# Point mutations in a nanobody designed against ribosomal protein uL23

The target is large ribosomal subunit protein uL23 from a Planctomycetota bacterium.

Target sequence: MDPYQIVKRPLHTEKSVADRDQRHTYHFEVAPDASKEDIKKAIEKIFEVRVADVRTMSRHGKPRRSRMKLVHTSGWKKALVTLAEGDNIDLGY

Starting nanobody, numbered sequentially rather than by an antibody scheme: QVQLVESGGGLVQAGASLRLSCAASGSTSGLIILRAGWYRQAPGKQRELVAAILKKYDTTNYADSVKGRFTISRDRAKNMVYLQMNSLKPEDTAVYYCNFYILLGFEMYSSWGQGTQVTVSS

Backbone model:
Amino acid sequence: MDPYQIVKRPLHTEKSVADRDQRHTYHFEVAPDASKEDIKKAIEKIFEVRVADVRTMSRHGKPRRSRMKLVHTSGWKKALVTLAEGDNIDLGY
Amino acid sequence: QVQLVESGGGLVQAGASLRLSCAASGSTSGLIILRAGWYRQAPGKQRELVAAILKKYDTTNYADSVKGRFTISRDRAKNMVYLQMNSLKPEDTAVYYCNFYILLGFEMYSSWGQGTQVTVSS
């Protein structure tokens, strides 16, 4: 997969800031069909860092109405990316 | 979104040099260019990667057809990206596009310039 299509955006929450500061772990939205190895390679290529661990969580889409039916928007995948000691990612905040 | 503006194209003789520049405009406070690239498209051909540069270590990548003749570089302070084109050949004739893959705020996205024409006469 194209690395730039795998990594969608950094996630910015109180938990993501704490994980970055305390556990060397960055939170990203990633392509829902990306594997942990795809995500690792993509992060390493985009940010030129070493990845020690990747954990993923699938997130459910939001319910909404379409043509008087209840449907869900597409789900998404969250990645928790832990960097090797000595590396960081500059997200500008 | 950030808008890109190419400059430096033109008509030159074979063997000459040109320097292309690419600048980001718009609301660019906090802009991070993760990858910058130059692409070209000749009439009747598909757009192809010419050169790319990555942010952290300035790692570069070139198409085989331009290695040794073209150099990509950047000015980090000005968010400018350059393509120095030496020993130009008629085969280098194309519209050249810059492309930035950027992080701004909490958004990551690709942006393209409108292109600048390079014509190399024999």

All structures and outcomes here are computed predictions, untested by experiment.

## Mutant 1

From what the model says, Arg35→Ile, Lys56→Arg and Tyr101→Phe together likely diminish binding relative to the starting nanobody. Ile35 in CDR1 and Phe101 in CDR3 both stay against target Tyr4 and reach Ile46, but Phe101 lacks the hydroxyl that bonded to the target's Val7 backbone. In CDR2, Arg56 keeps the salt bridge to target Asp87 while trading a backbone hydrogen bond with Glu48 for a bond to the Asn88 backbone. The polar losses may outweigh the added packing, and the starting design remains the running best.

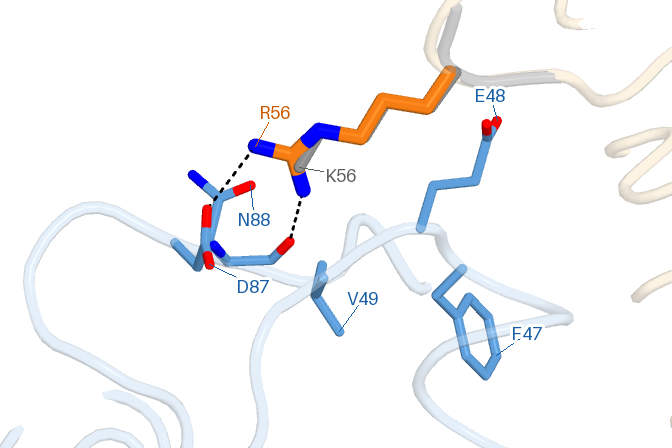
Lys56→Arg beside target Glu48, Asp87 and Asn88, with the old side chain gray, the new one orange and target residues blue. Dashes in these pictures mark polar contacts in a single prediction; a bond that most other predictions lack is treated as absent in the text.

## Mutant 2

With Leu103→Phe in place, predicted binding rises. Leucine at this CDR3 position lies against target Pro10 and Leu91, and phenylalanine keeps both while extending to Tyr93. The broader ring probably covers this hydrophobic patch more fully. Elsewhere, binder Leu34 and Tyr101 pick up target Ile46, binder Arg35 gains a hydrogen bond to target Tyr4, and binder Lys56 loses its salt bridge. This mutant becomes the running best.

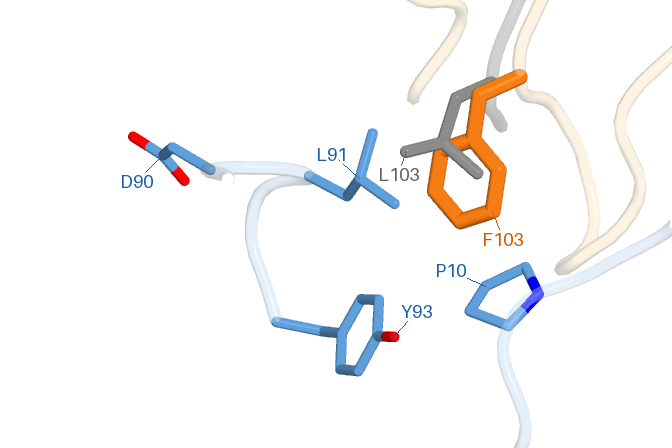
Leu103→Phe with target Pro10, Leu91 and Tyr93.

## Mutant 3

For the variant carrying Arg35→Val, Tyr57→Phe and Met108→Phe, the interface is predicted to bind better. Val35 still rests on target Tyr4, without arginine's hydrogen bond, and Phe57 in CDR2 meets target Glu48 as tyrosine did. In CDR3, Phe108 retains methionine's contacts with target Val7, Pro10, Phe47 and Leu91 and its backbone pairing with Lys8, and adds packing against Lys8, Arg9 and Phe28. Fuller occupation of this pocket is a plausible cause, although the mutations are not separated. All three are carried forward.

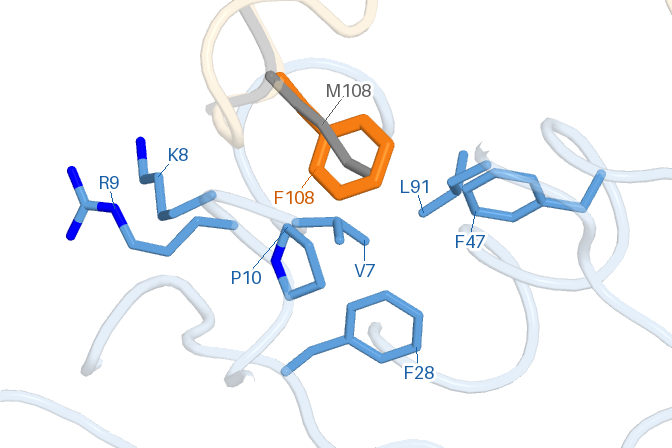
Met108→Phe among target Val7, Lys8, Arg9, Pro10, Phe28, Phe47 and Leu91.

## Mutant 4

The model suggests that Phe106→Met has little or no effect on binding. Phenylalanine at this CDR3 position touches target Tyr93, and the flexible methionine reaches His12 as well. The extra contact brings no clear benefit, but an aromatic ring seems dispensable here. The running best keeps Phe106.

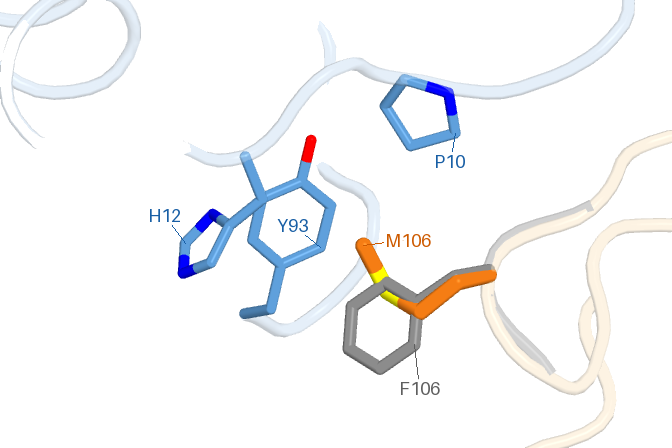
Phe106→Met near target Pro10, His12 and Tyr93.

## Mutant 5

With Leu34→Phe, Thr59→Arg and Phe106→Tyr in place, predicted binding stays about level. Phe34 in CDR1 keeps target Phe47 and exchanges Ile46 for Ile89 and Leu91, while binder Val35 picks up Ile46. Arg59 in CDR2 turns a hydrogen bond with target Glu48 into a salt bridge, Tyr106 stays on target Tyr93, and binder Lys56 regains its bridge to target Asp87. These changes may be individually neutral or may offset one another. None is retained.

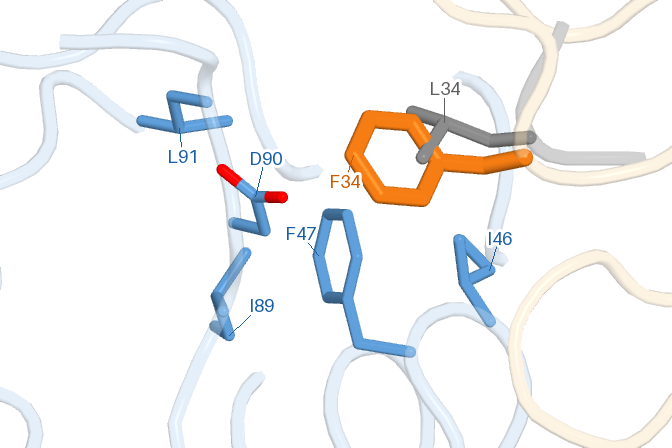
Leu34→Phe with target Ile46, Phe47, Ile89 and Leu91.

## Mutant 6

The variant with Lys56→Thr, Tyr101→Pro and Phe108→Asp is predicted to bind far worse. The model cannot place it reliably, so only the earlier contacts offer a guide. Aspartate would put a charge into the largely hydrophobic pocket of Phe108, proline removes the ring that lay on target Tyr4 and Ile46, and threonine shortens a side chain that rested on target Glu48. Any of these could contribute, and the running best is unchanged.

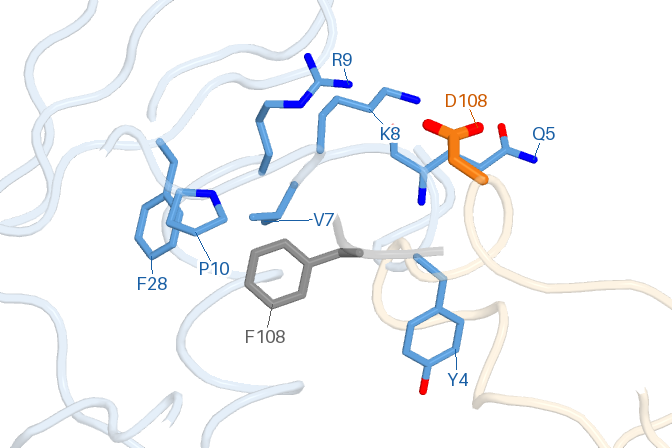
Phe108→Asp laid onto the earlier design's pose, near target Val7, Lys8, Arg9, Pro10 and Phe28.

## Mutant 7

According to the model, Phe57→Leu, Thr59→Asn and Ser110→Tyr likely diminish binding greatly. Phe57 and Thr59 both hydrogen-bond to target Glu48, the former through backbone, but neither replacement holds a stable contact with the target. Tyr110 in CDR3 only grazes target Tyr4 and Gln5, little more than serine did. The weakened hold of CDR2 on Glu48 is the likeliest explanation, and the mutant is discarded.

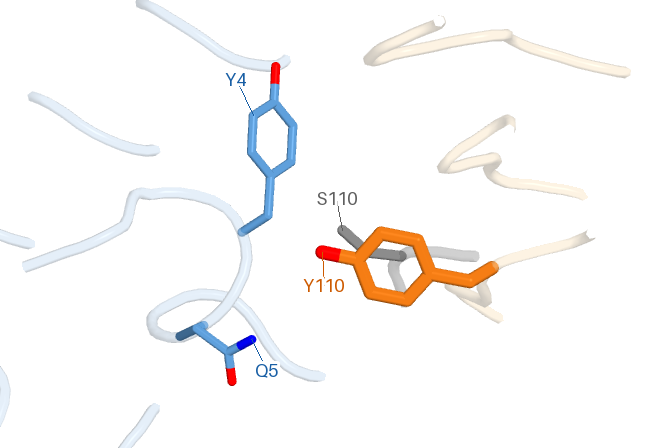
Ser110→Tyr beside target Tyr4 and Gln5.

## Mutant 8

With Ile32→Arg, Val35→Ile and Thr59→Asn in place, predicted binding falls sharply, and no dependable arrangement of the complex emerges. Ile32 in CDR1 lay against target Leu91, a nonpolar partner poorly suited to charged arginine. Ile35 adds bulk beside target Tyr4, and Asn59 repeats a change that lost its Glu48 contact in mutant 7. Their shares in the loss are unknown, and none is kept.

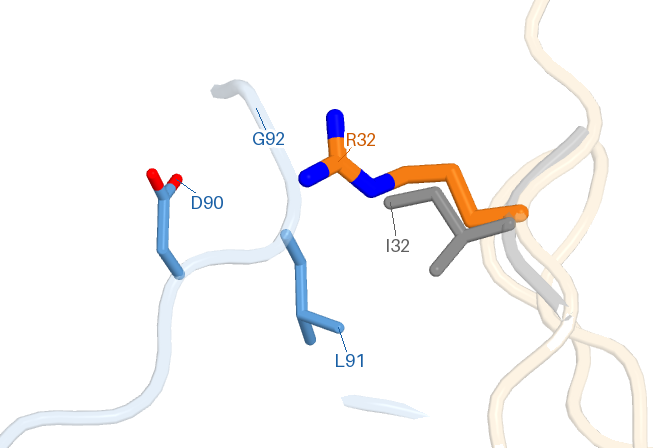
Ile32→Arg laid onto the earlier design's pose, near target Asp90, Leu91 and Gly92.

## Mutant 9

For the Tyr101→Trp, Glu107→Gln and Phe108→Trp variant, the interface is expected to bind far worse, and the binder's position becomes uncertain. Tryptophan may be too large for the pocket around Phe108, or for the space Tyr101 occupies by target Tyr4 and Ile46. Gln107 removes a negative charge from a CDR3 position that only brushed target Lys8 and Arg9. The running best stands.

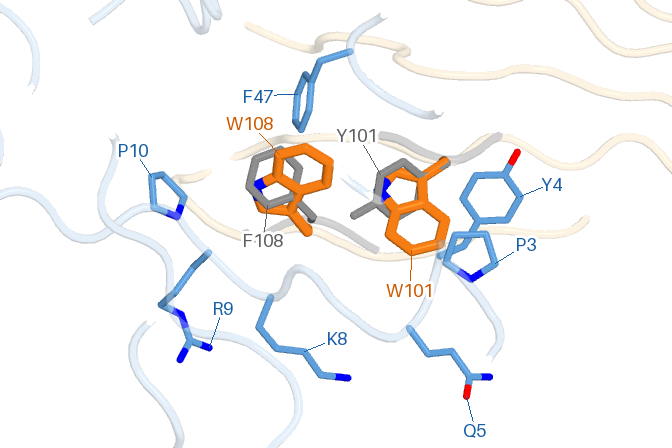
Phe108→Trp and Tyr101→Trp laid onto the earlier design's pose, near target Tyr4, Lys8, Arg9, Pro10 and Phe47.

## Mutant 10

From what the model says, Phe108→Tyr alone likely causes a large drop in binding. One added hydroxyl leaves the complex without a trustworthy structure. The phenylalanine ring sits among target Val7, Pro10, Phe28, Phe47 and Leu91, which probably offer that hydroxyl neither room nor a hydrogen-bonding partner. Phe108 is retained.

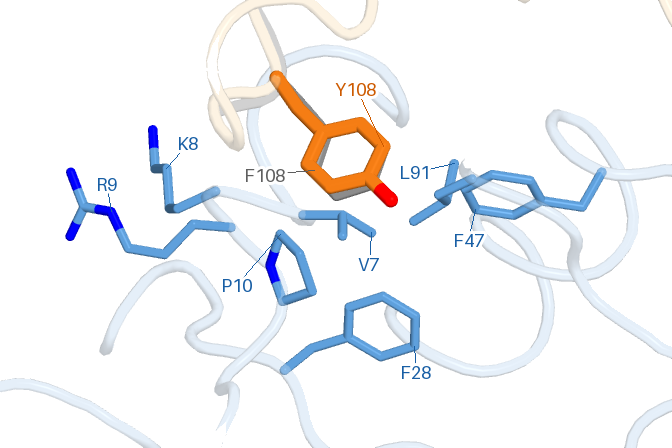
Phe108→Tyr laid onto the earlier design's pose, among target Val7, Pro10, Phe28, Phe47 and Leu91.

## Mutant 11

With Phe103→Leu in place, computed binding falls steeply. This reversion keeps target Pro10 and Leu91 but gives up Tyr93. Binder Phe108 also loses its contact with target Leu91, and a new backbone hydrogen bond from binder Phe106 to target Arg9 does not compensate. The rings at 103 and 108 may therefore help seat each other, and the running best keeps both.

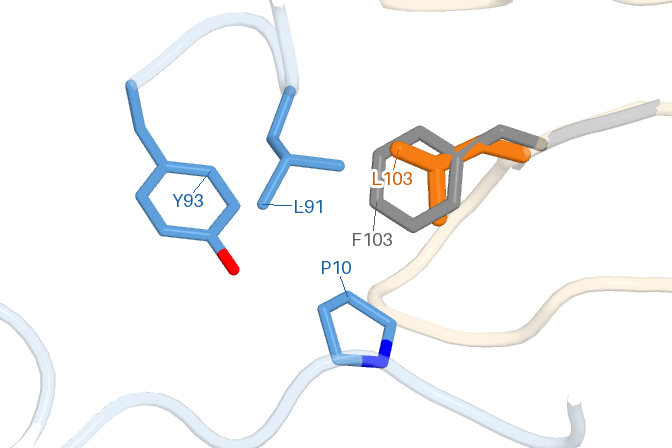
Phe103→Leu with target Pro10, Leu91 and Tyr93.

## Mutant 12

The variant with Leu54→Phe, Tyr101→Phe and Phe106→Met is predicted to bind better. Phe54 in CDR2 keeps leucine's contact with target Glu48 and extends to Lys45. Phe101 stays on target Tyr4 and Ile46 without the hydrogen bond to Val7, which thus appears dispensable, and Met106 again adds target His12. Since Phe106→Met alone was neutral, the gain more likely involves Phe54, Phe101 or the combination. All three enter the running best.

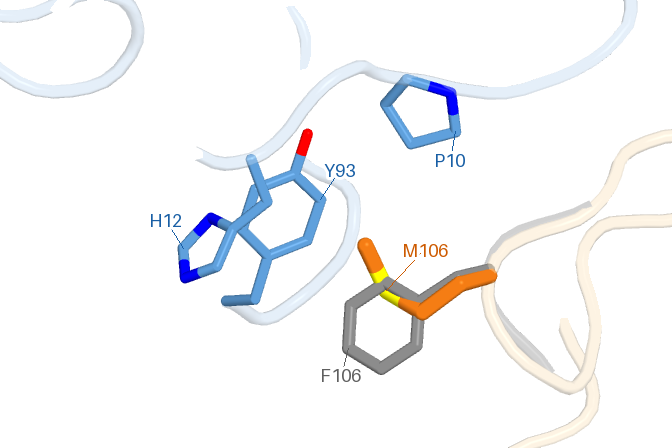
Phe106→Met beside target Pro10, His12 and Tyr93.

## Mutant 13

The model indicates that Val35→Glu, Thr59→Asn and Phe108→Val likely diminish binding severely, and it settles on no reliable complex. Glutamate brings a negative charge to where Val35 met target Tyr4 and Ile46, and valine is probably too small to fill the pocket of Phe108. Asn59 may again disturb the hydrogen bond to target Glu48, though it is never tested alone. The mutant is set aside.

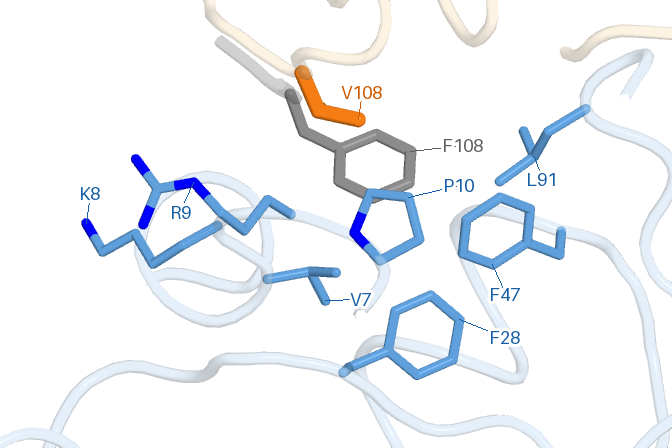
Phe108→Val laid onto the earlier design's pose, among target Val7, Pro10, Phe28, Phe47 and Leu91.

## Mutant 14

With Phe54→His, Phe103→His and Ser110→Asp in place, predicted binding drops markedly. His54 loses target Lys45, and His103 loses target Tyr93 despite a new hydrogen bond to the Leu91 backbone. Asp110 makes no lasting contact, where serine made only a faint one. Binder Ile32 also leaves target Leu91, and binder Lys56 loses its hydrogen bonds to target Glu48 and Asn88. The smaller, more polar rings seem to loosen the wider interface, and the running best is unchanged.

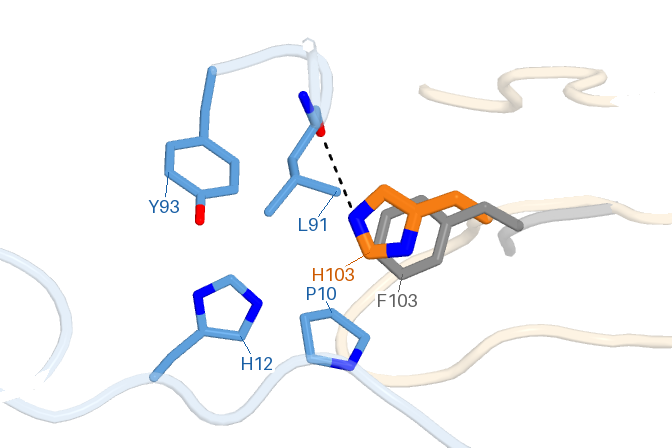
Phe103→His with target Pro10, His12, Leu91 and Tyr93.

## Mutant 15

For the Ile32→Phe, Phe54→Trp and Thr59→Ser variant, the interface is modelled to bind far worse, with no well-defined placement on the target. The larger rings may crowd target Leu91 at position 32, or target Lys45 and Glu48 at position 54. Serine retains a hydroxyl that could bond to Glu48 but lacks the methyl group that may help orient it. The cause is unresolved, and none is adopted.

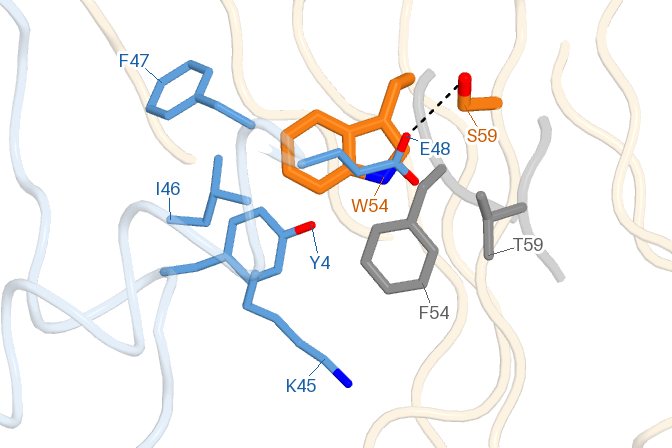
Phe54→Trp and Thr59→Ser near target Lys45, Ile46, Phe47 and Glu48.

## Mutant 16

From what the model says, Phe103→Ser likely weakens binding greatly, leaving the binder's placement in doubt. A small polar side chain cannot span target Pro10, Leu91 and Tyr93 as the ring does. Together with the leucine results, this suggests that position 103 depends on broad hydrophobic coverage. Phe103 stays.

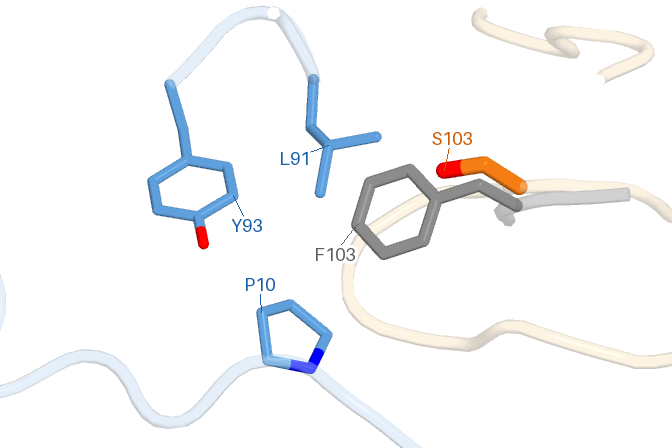
Phe103→Ser laid onto the earlier design's pose, near target Pro10, Leu91 and Tyr93.

## Mutant 17

With Phe57→Tyr, Phe101→Tyr and Phe108→Tyr in place, predicted binding falls heavily, and the model finds no convincing complex. Each mutation adds a hydroxyl. Earlier designs accommodated Tyr57 at target Glu48 and Tyr101 at target Tyr4, whereas Tyr108 alone caused a large loss in mutant 10. The hydroxyl in the hydrophobic pocket is therefore the main suspect, and the running best is retained.

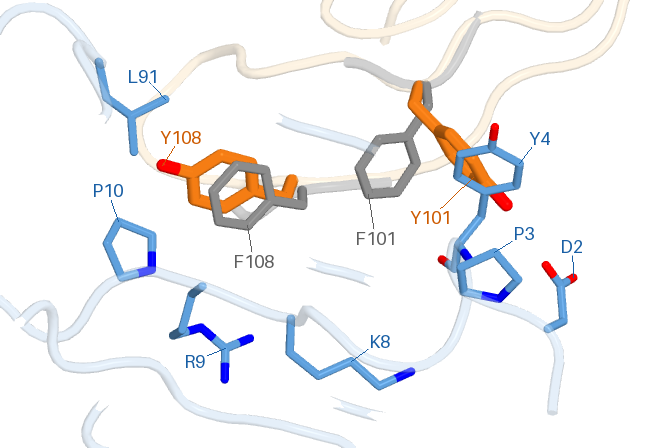
Phe108→Tyr and Phe101→Tyr laid onto the earlier design's pose, near target Tyr4, Lys8, Arg9, Pro10 and Leu91.

## Mutant 18

The Val35→Ile, Phe57→Tyr and Phe103→Tyr variant is predicted to bind worse. Ile35 keeps target Tyr4 and Ile46, and Tyr57 keeps its contacts with target Glu48. Tyr103 holds target Pro10 and Leu91 but loses Tyr93, while binder Lys56 regains the salt bridge to target Asp87. The loss of Tyr93 echoes leucine and histidine at 103 and may explain the decline, though the other mutations could contribute. None is carried forward.

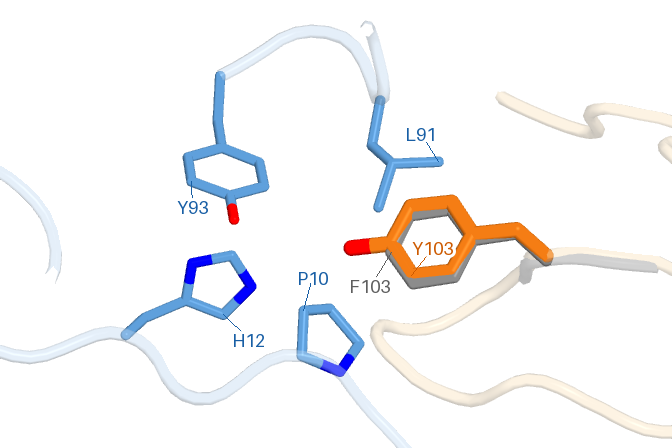
Phe103→Tyr with target Pro10, His12, Leu91 and Tyr93.

## Final design

Mutant 12 is the overall best, with a confidently modelled interface and far better predicted binding than the start. It carries Arg35→Val, Leu54→Phe, Tyr57→Phe, Tyr101→Phe, Leu103→Phe, Phe106→Met and Met108→Phe.

Final sequence: QVQLVESGGGLVQAGASLRLSCAASGSTSGLIILVAGWYRQAPGKQRELVAAIFKKFDTTNYADSVKGRFTISRDRAKNMVYLQMNSLKPEDTAVYYCNFFIFLGMEFYSSWGQGTQVTVSS

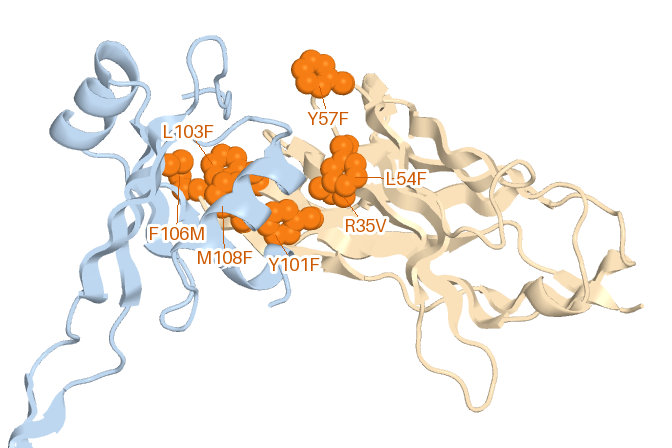
The whole final complex, with the target pale blue, the binder pale orange and side chains that differ from the start as orange spheres.

## What the predictions favor

The predictions favor a hydrophobic CDR3 anchored by two phenylalanines. Phe108 fills the pocket formed by target Val7, Pro10, Phe28, Phe47 and Leu91 and pairs with the Lys8 backbone, while Phe103 spans target Pro10, Leu91 and Tyr93. Single mutations argue against tyrosine at 108 and leucine or serine at 103. Evidence from combined mutations also disfavors aspartate, valine or tryptophan at 108 and histidine or tyrosine at 103.

Around these anchors, the favored design places binder Ile32 on target Leu91, and binder Leu34, Val35 and Phe101 on the helical residues Tyr4, Ile46 and Phe47 of the target. Binder Glu107 forms a salt bridge with target Arg9, and position 106 accepts methionine or phenylalanine.

In CDR2, the predictions favor keeping target Glu48 surrounded, with packing from Phe54, backbone hydrogen bonds involving Lys56 and an aromatic residue at 57, and a side-chain partner at 59. Threonine serves at 59 and arginine appears tolerated, whereas asparagine and serine occur only in poorly faring combinations. The salt bridge to target Asp87 seems optional. Tryptophan at the aromatic sites and new charges against the hydrophobic surface likewise appear only in combinations with much weaker predicted binding, and are best avoided.